The binder covers a helical patch of aromatic and leucine side chains, together with neighbouring strands and loops, on a GNAT family acetyltransferase from Parabasalia. It is a nanobody of 122 residues, numbered sequentially along the chain rather than by an antibody scheme. All structures here are models, and every effect on binding is predicted from them rather than measured.

Target sequence: MKNHTNIYLSKSLYFQCQIGWTIFLVIIMPISLRRAKIDDFIQLQNANLHCLAENYHMWFWLYHYLLTPQGAHVAVDKNSKILGYVLGKMDDEGRKSKPPVPLHGAITSVAVFTSYRKLGLATKLLSYTHKTLRECYKAEFVNLHVRETNRAGHFLYQRTLGYKFNKLDEKYYADGENAWSLRYTYPECDTSHQPKS

Starting binder, the first running best: QWQLVESGGGLVQAGGSLRLSCTASGFTRLPDLMGWYRQTAGNEREWVAFITTRGRTVYADSVKGRFTISRDNAKNTVYLQMNSLKPEDTAVYYCATMLFSRRNPLIGELYWGQGTPVTVSS

This is the structural model for those sequences.
């Protein structure tokens, strides 16, 4: 089981030297994707108070860690500063419904802090978590909810990651905002026009 | 009407042991998490240990290796075996249960017991 994946992000900078030249410098930023640890949750709790509309109690972080530890990931820099995170879980209750819902995951929270947005980090965090939910828990699809007004989220999930609209959930959020329920179907599990295996 | 009934608290010498138990009744389903918090005078409640329906456990660093949480789903009961007790473990211990909404997993209901006092003397 993979606990650690290194990625390298590059960023072009320039500065002017004393003789009027402009020098271009490419900065490589080593960032590690790893499974979340208990100690990360203190940092994550504080980050949510400053960066997200929803505040989560510590029991929410513990719940994800206990249920699906391989579904919770952080992106960290060389100093172990958390740059972003994803919380995923599995829904076991759908197996008891009639008709039974296929085994699936859910992304309950994802964030990348402001100074690291536009570097594709959310895509990498979500893609890694999609992989671990499939490999460790046999998820056939992954769902999530996104605020109807969150245009960047819609672009990320639908355009970049290939999530499809599933349904409108009216007044899903505590402030009364609607959510779109979106679904990511793993290619090997998409049966819409595929021959049966 | 839901109920959480704690027992097992008391006075014990440092180095001793106690076993707390908490039985949940009147809930609409088996709680997703059961566990324990504790509170010393003048401080906020701090989490101690939690256990899932499948038996996955987590412990606070201050009790790891000394405390063991376990759960009997058929009796809807959670236990905390507390060994090698220290005066710093003196607190009121609260049973806690958590049920998450099936519609919106961001919403959960946390229920508390009335607490059982534990005193560890030097």
């Amino acid at each position: 089981m993979k606990n650690h994946t290194n990625i390298y992000l590059s960023k072009s900078l320039y500065f002017q030297c004393q003789i009027g030249w402009t020098i271009f410098l490419v900065i490589i930023m080593p960032i590690s994707l790893r499974r979340a640890k208990i100690d990360d949750f203190i940092q994550l709790q504080n980050a949510n108070l400053h960066c997200l509309a929803e505040n989560y109690h510590m029991w929410f972080w513990l719940y994800h860690y206990l249920l699906t530890p391989q579904g919770a990931h952080v992106a960290v820099d060389k100093n172990s500063k958390i740059l972003g995170y994803v919380l995923g879980k599995m829904d076991d209750e759908g197996r008891k419904s009639k008709p039974p819902v296929p085994l699936h995951g859910a992304i309950t929270s994802v964030a990348v802090f402001t100074s690291y947005r536009k570097l594709g980090l959310a895509t990498k965090l979500l893609s890694y978590t999609h992989k671990t939910l499939r490999e460790c828990y046999k998820a056939e699809f992954v769902n999530l909810h996104v605020r109807e007004t969150n245009r960047a989220g819609h672009f990320l999930y639908q355009r970049t990651l290939g999530y499809k609209f599933n349904k409108l959930d009216e007044k899903y959020y505590a402030d009364g905002e609607n959510a779109w329920s979106l679904r990511y179907t793993y290619p090997e599990c998409d049966t819409s026009h595929q021959p049966k295996s | 009407q839901w109920q959480l009934v704690e027992s097992g608290g008391g006075l014990v010498q440092a180095g001793g042991s106690l076993r707390l138990s908490c039985t949940a009744s009147g809930f609409t389903r088996l709680p997703d998490l059961m566990g324990w918090y504790r509170q010393t005078a003048g401080n906020e409640r701090e989490w101690v240990a939690f256990i899932t329906t499948r038996g996955r456990t987590v412990y606070a660093d201050s009790v790891k290796g000394r405390f063991t949480i376990s759960r009997d789903n058929a009796k809807n009961t959670v236990y905390l075996q507390m060994n090698s007790l220290k005066p710093e473990d003196t607190a009121v211990y609260y049973c806690a249960t958590m049920l998450f909404s099936r519609r919106n997993p961001l919403i959960g209901e946390l229920y508390w017991g009335q607490g059982t006092p534990v005193t560890v003397s030097s």

Would the R102V mutant outcompete the running best for the target?

Result: No, it is predicted to lose. Binder R102, in CDR3, forms a salt bridge with target E93. Valine has neither the charge nor the reach for that pairing, which may explain the loss, though the mutant cannot be placed reliably.

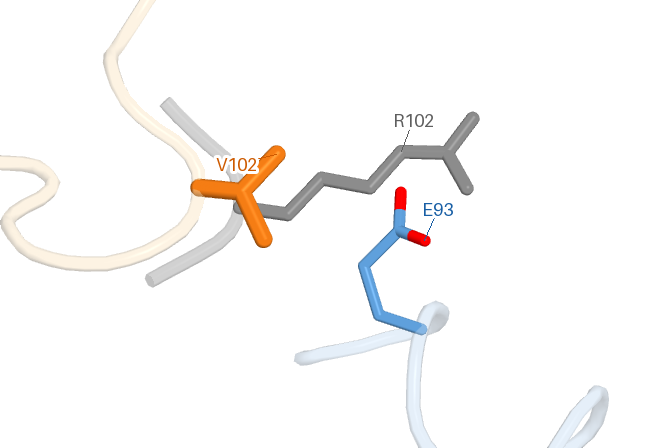
R102V beside target E93, with the old side chain gray, the new one orange and target residues blue. Only one of the repeated predictions is pictured each time, with dashes for its possible hydrogen bonds; the text counts only contacts that most of the models share.

Suppose T57V were present. Would the nanobody become a poorer binder?

Result: No, it is predicted to be about as good as before. Threonine and the similarly sized valine both just graze target L66 from CDR2. Binder W47 gains contact with target I38, and binder R56 a hydrogen bond to the target L66 backbone, without evident benefit. The change is not kept.

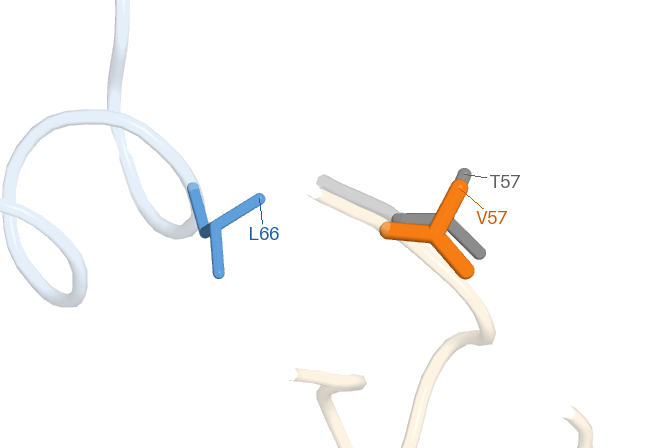
T57V beside target L66.

Is V58M expected to increase affinity for the target?

Result: No; a decrease is expected. Binder V58, in CDR2, nestles against target I38, L62 and L66. Methionine is also hydrophobic but may be too long for this space; its position in the model is uncertain.

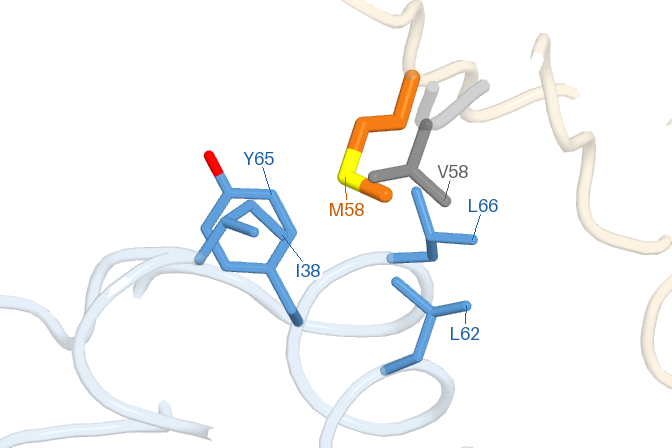
V58M with target I38, L62, Y65 and L66.

Would F50Y outcompete the running best?

Result: No, the prediction is that it would lose. Binder F50, in CDR2, rests on target L62. An added hydroxyl could be costly to bury against leucine, but there is no dependable structure to confirm this.

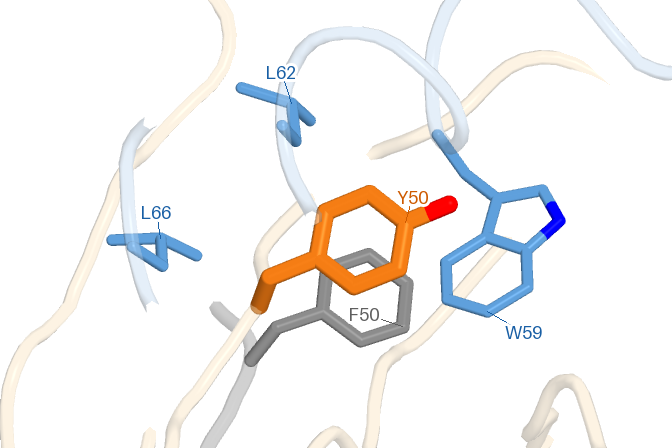
F50Y with target W59, L62 and L66.

Suppose the binder carried R56V. Would it bind more poorly?

Result: Yes, poorer binding is predicted. Binder R56 lays its long side chain from CDR2 across target L66 and P69. Valine probably cannot span that distance, although how this mutant docks is unresolved.

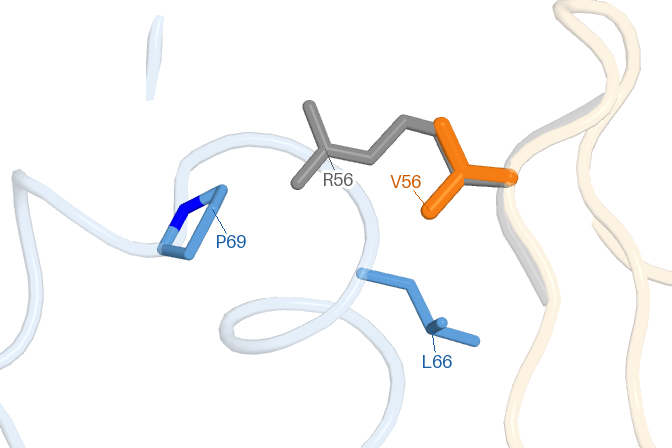
R56V laid onto the earlier design's pose, with target L66 and P69.

Is T52Y expected to raise affinity?

Result: No; it is expected to lower it. Binder T52, in CDR2, sits against target L66. A rigid tyrosine ring may be hard to fit beside this helix, and the model settles on no clear arrangement.

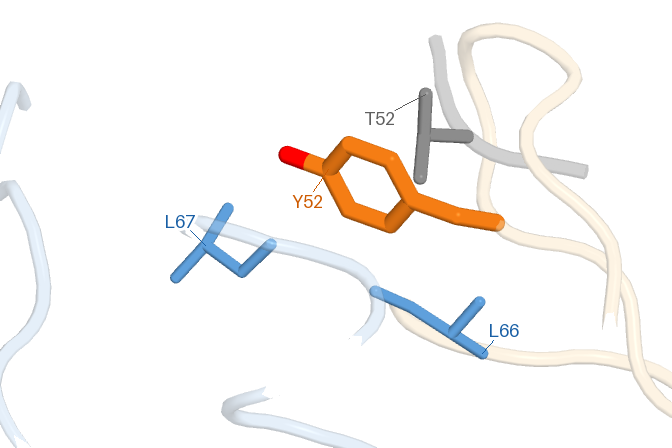
T52Y with target L66 and L67.

Would the R103T mutant win the target from the running best?

Result: No, it is predicted to lose. Binder R103, in CDR3, only brushes target D169, E170 and Y172, and the mutant's placement is uncertain, so contacts explain little. Attraction between arginine and that acidic stretch may matter.

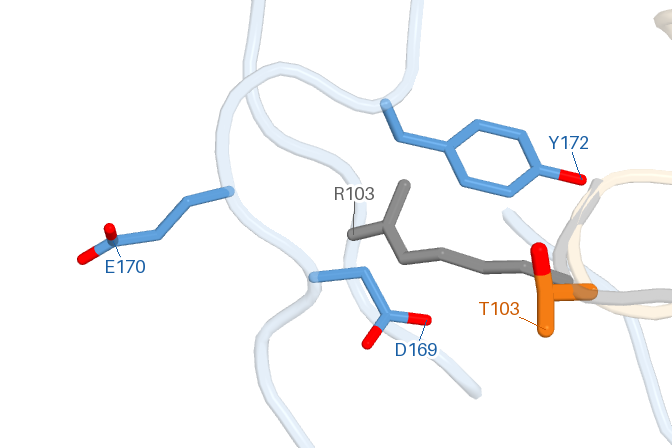
R103T with target D169, E170 and Y172.

Suppose R56F/M98L were present. Would this be a poorer binder?

Result: Yes, a poorer one, as modelled. In the running best, binder R56 meets target L66 and P69, while binder M98, in CDR3, leans on target W59. Both replacements are hydrophobic, yet no trustworthy complex emerges, and neither change can be blamed alone.

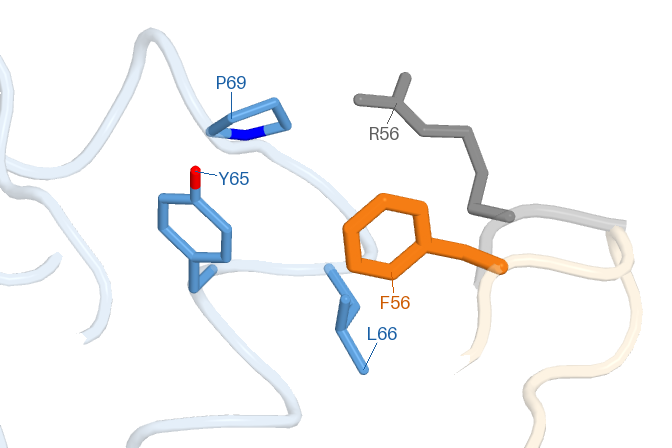
R56F with target Y65, L66 and P69.

Is T52L expected to increase affinity?

Result: Yes, an increase is expected, and this mutant becomes the running best. Where threonine meets only target L66, leucine also reaches Y63 and L67. Binder R56 gains a hydrogen bond to the target L66 backbone, and binder F100 gains contact with target F60. Leucine seems to extend the hydrophobic contact with a shape that suits the helix better than tyrosine's ring.

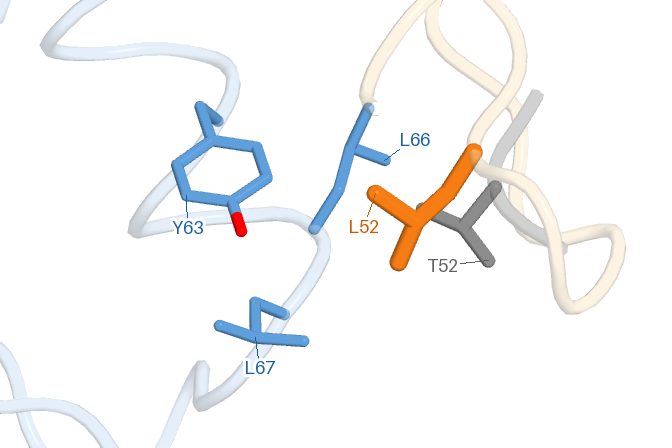
T52L with target Y63, L66 and L67.

Would F100Y outcompete the running best?

Result: No, it is computed to fall behind. Binder F100, in CDR3, lies among target W59, F60 and Y63. Tyrosine keeps W59 and Y63 but loses F60, and a new contact between binder L110 and target H57 does not compensate. The hydroxyl may keep the ring from settling into this aromatic cluster.

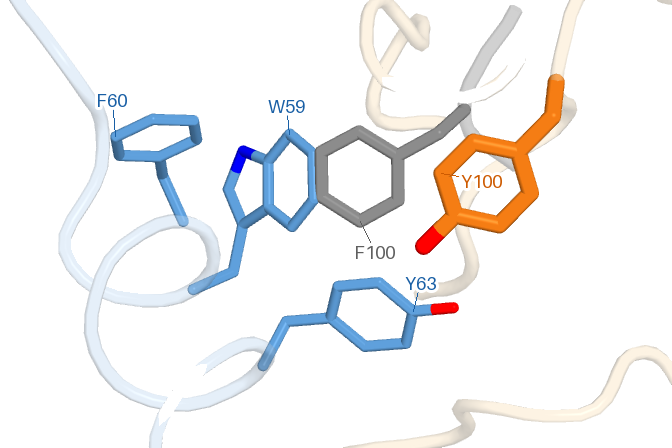
F100Y with target W59, F60 and Y63.

Suppose L106Q were present. Would binding suffer?

Result: No, it is predicted to improve, and L106Q joins T52L in the running best. Binder L106, in CDR3, presses against target Y56 and F60. Glutamine gives up F60 but stays against Y56, and forms hydrogen bonds to it and to the target T108 backbone. Its amide appears to satisfy polar groups that leucine cannot.

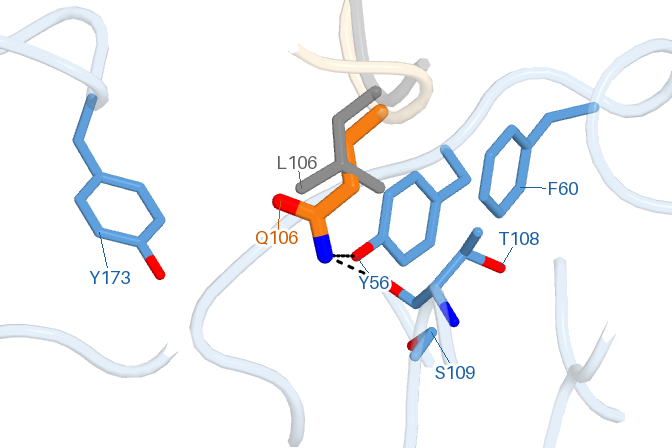
L106Q with target Y56, F60, T108, S109 and Y173.

Is R56E expected to strengthen binding?

Result: No; a large decrease is expected. Binder R56 now rests on target L66 and hydrogen-bonds to the backbone of L66 and L67, whereas glutamate hardly reaches L66. The likely reason is that backbone carbonyls near a helix end welcome a positive hydrogen-bond donor and repel a carboxylate.

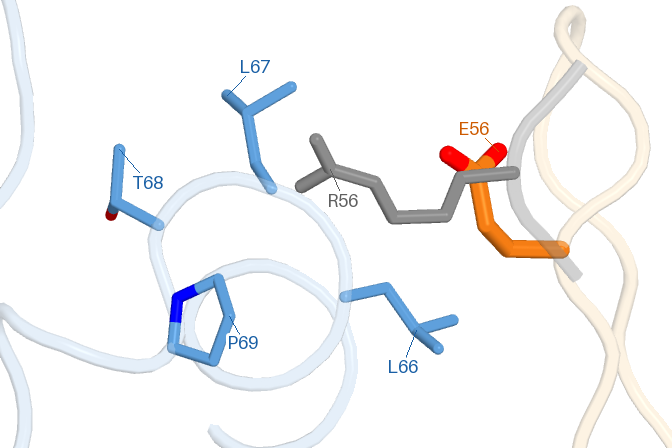
R56E with target L66, L67, T68 and P69.

Would R103F/N104I outcompete the running best?

Result: No, it is predicted to lose by a wide margin. In the running best, binder R103 hydrogen-bonds to the target E170 backbone and, through its own backbone, to target Y172. Binder N104 bonds to the side chain and backbone of Y172, and both residues lie against that tyrosine. Hydrophobic replacements cannot supply the side-chain hydrogen bonds, a plausible cause, but the mutant's docking is uncertain and the changes cannot be separated.

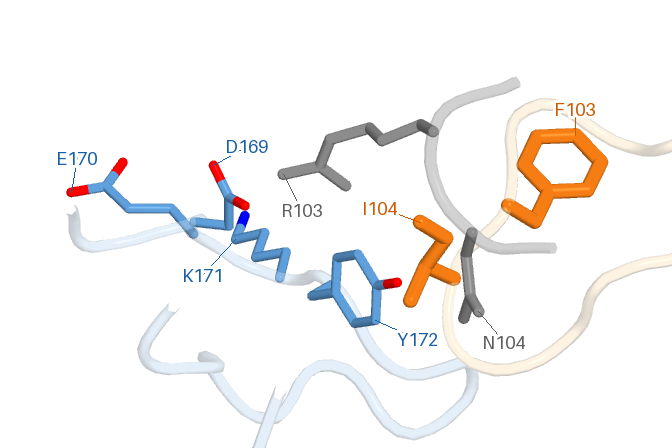
R103F/N104I laid onto the earlier design's pose, with target D169, E170, K171 and Y172.

Suppose the binder carried M98W. Would it become a poorer binder?

Result: Yes, a far poorer one is predicted. Tryptophan retains methionine's contact with target W59 and adds H57, while binder Y37 gains a hydrogen bond to W59. However, binder framework residue W47 leaves target L62. The bulky ring may shift the binder on the helix, gaining local contacts at the cost of overall fit.

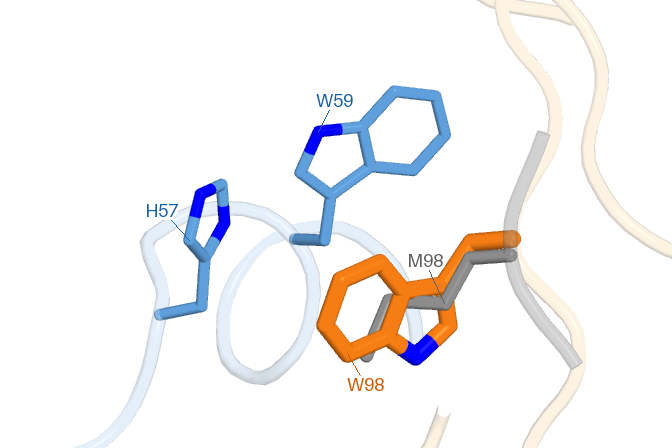
M98W with target H57 and W59.

Is R54E/M98I expected to increase affinity?

Result: Yes, an increase is expected, and both changes enter the running best. In CDR2, binder R54 has no lasting contact with the target, and E54 only skims target L67. Binder I98 sits against target W59 as methionine does, while binder V58 gains target Y65. A compact side chain at 98 or the altered charge at 54 could help, but neither is tested alone.

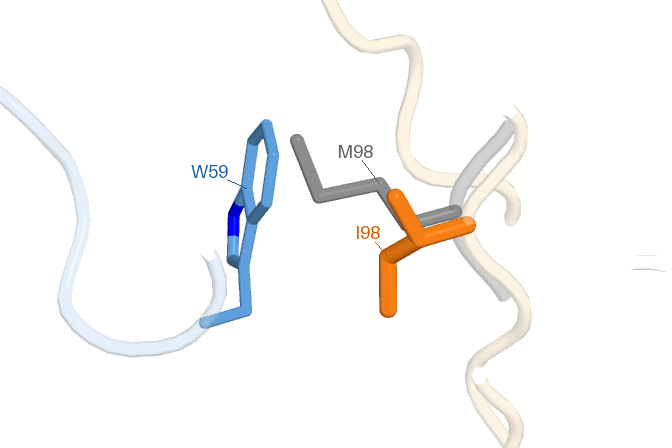
M98I beside target W59.

Would the L33I mutant outcompete the running best?

Result: No, it is predicted to lose heavily. Binder L33, in CDR1, touches target Y63, and isoleucine adds target W59. Binder Y37, N104 and Q106 gain contacts with target W59, the Y172 backbone and F60, respectively. Meanwhile binder W47 loses target L62, binder V58 loses target Y65, and binder R103 loses a hydrogen bond to the target K171 backbone. Branching closer to the main chain may reseat the binder, though these exchanges do not clearly explain so large a drop.

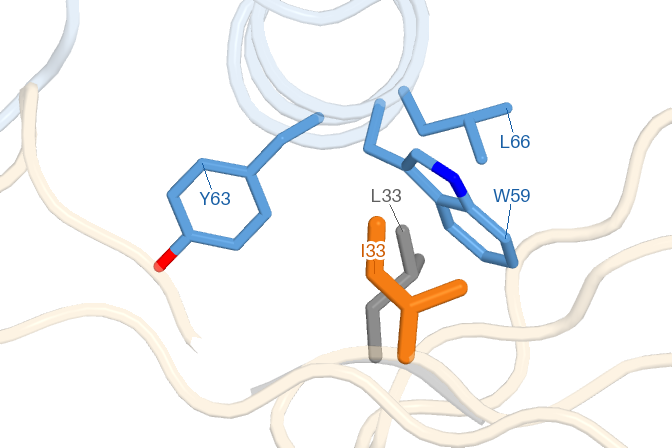
L33I with target W59, Y63 and L66.

Suppose F100W were present. Would binding weaken?

Result: Yes, it is predicted to weaken greatly. Phenylalanine contacts target W59, F60 and Y63, but tryptophan finds no stable partner. Binder V58 loses target Y65, and binder R103 loses hydrogen bonds to target K171 and Y172, although binder P105 gains contact with Y172. Together with F100Y, this suggests a site with little room beyond a plain phenyl ring.

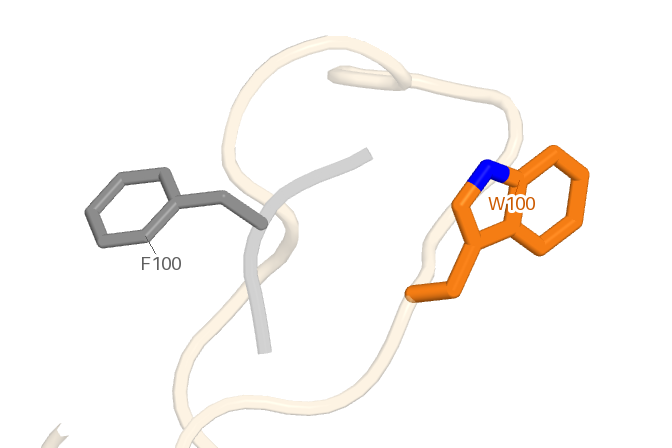
F100W with the old binder laid onto the new pose and no target residue near enough to draw.

Is L52Y/G108L expected to raise affinity?

Result: No; a large decrease is expected, and the running best stands. Binder L52 contacts target Y63, L66 and L67, while binder G108, in CDR3, lightly touches target W59. The mutant has no reliable placement. Tyrosine at 52 is already unfavorable in the starting design, and replacing glycine could strain the loop, but their shares of the loss are unknown.

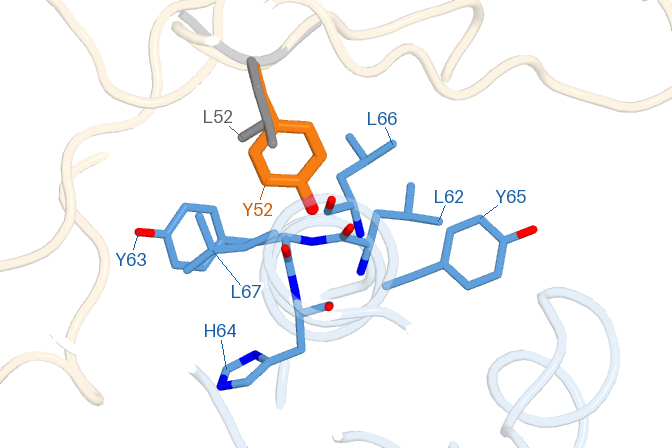
L52Y laid onto the earlier design's pose, with target L62, Y63, H64, Y65, L66 and L67.

The best design overall is T52L/R54E/M98I/L106Q. It is predicted to bind far better than the start, and its interface is modelled with confidence.

Final sequence: QWQLVESGGGLVQAGGSLRLSCTASGFTRLPDLMGWYRQTAGNEREWVAFILTEGRTVYADSVKGRFTISRDNAKNTVYLQMNSLKPEDTAVYYCATILFSRRNPQIGELYWGQGTPVTVSS

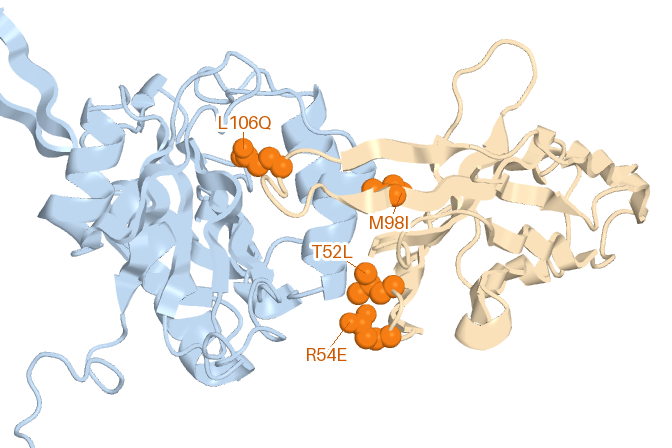
The final complex, with the target pale blue, the binder pale orange and the side chains that differ from the start as orange spheres.

The predictions favor closely fitted hydrophobic side chains along the target helix from W59 to L67. On the binder, that means leucine at 52 against target Y63, L66 and L67, phenylalanine at 100 among target W59, F60 and Y63, and leucine at 33 on target Y63. Binder W47, F50 and V58 cover target L62, while binder I98 and L110 cover target W59, with I98 supported only in combination with E54.

Around that core, they favor hydrogen-bonding side chains: binder R56 for the target backbone at L66 and L67, binder Q106 for target Y56 and the T108 backbone, and binder R103 and N104 for the target loop from E170 to Y172. Binder R102 also appears worth keeping.

They disfavor tyrosine at binder positions 50, 52 and 100, tryptophan at 98 and 100, methionine at 58, isoleucine at 33, and valine or especially glutamate at 56. Extra bulk and new local contacts are no assurance of better predicted binding, particularly when contacts elsewhere are given up.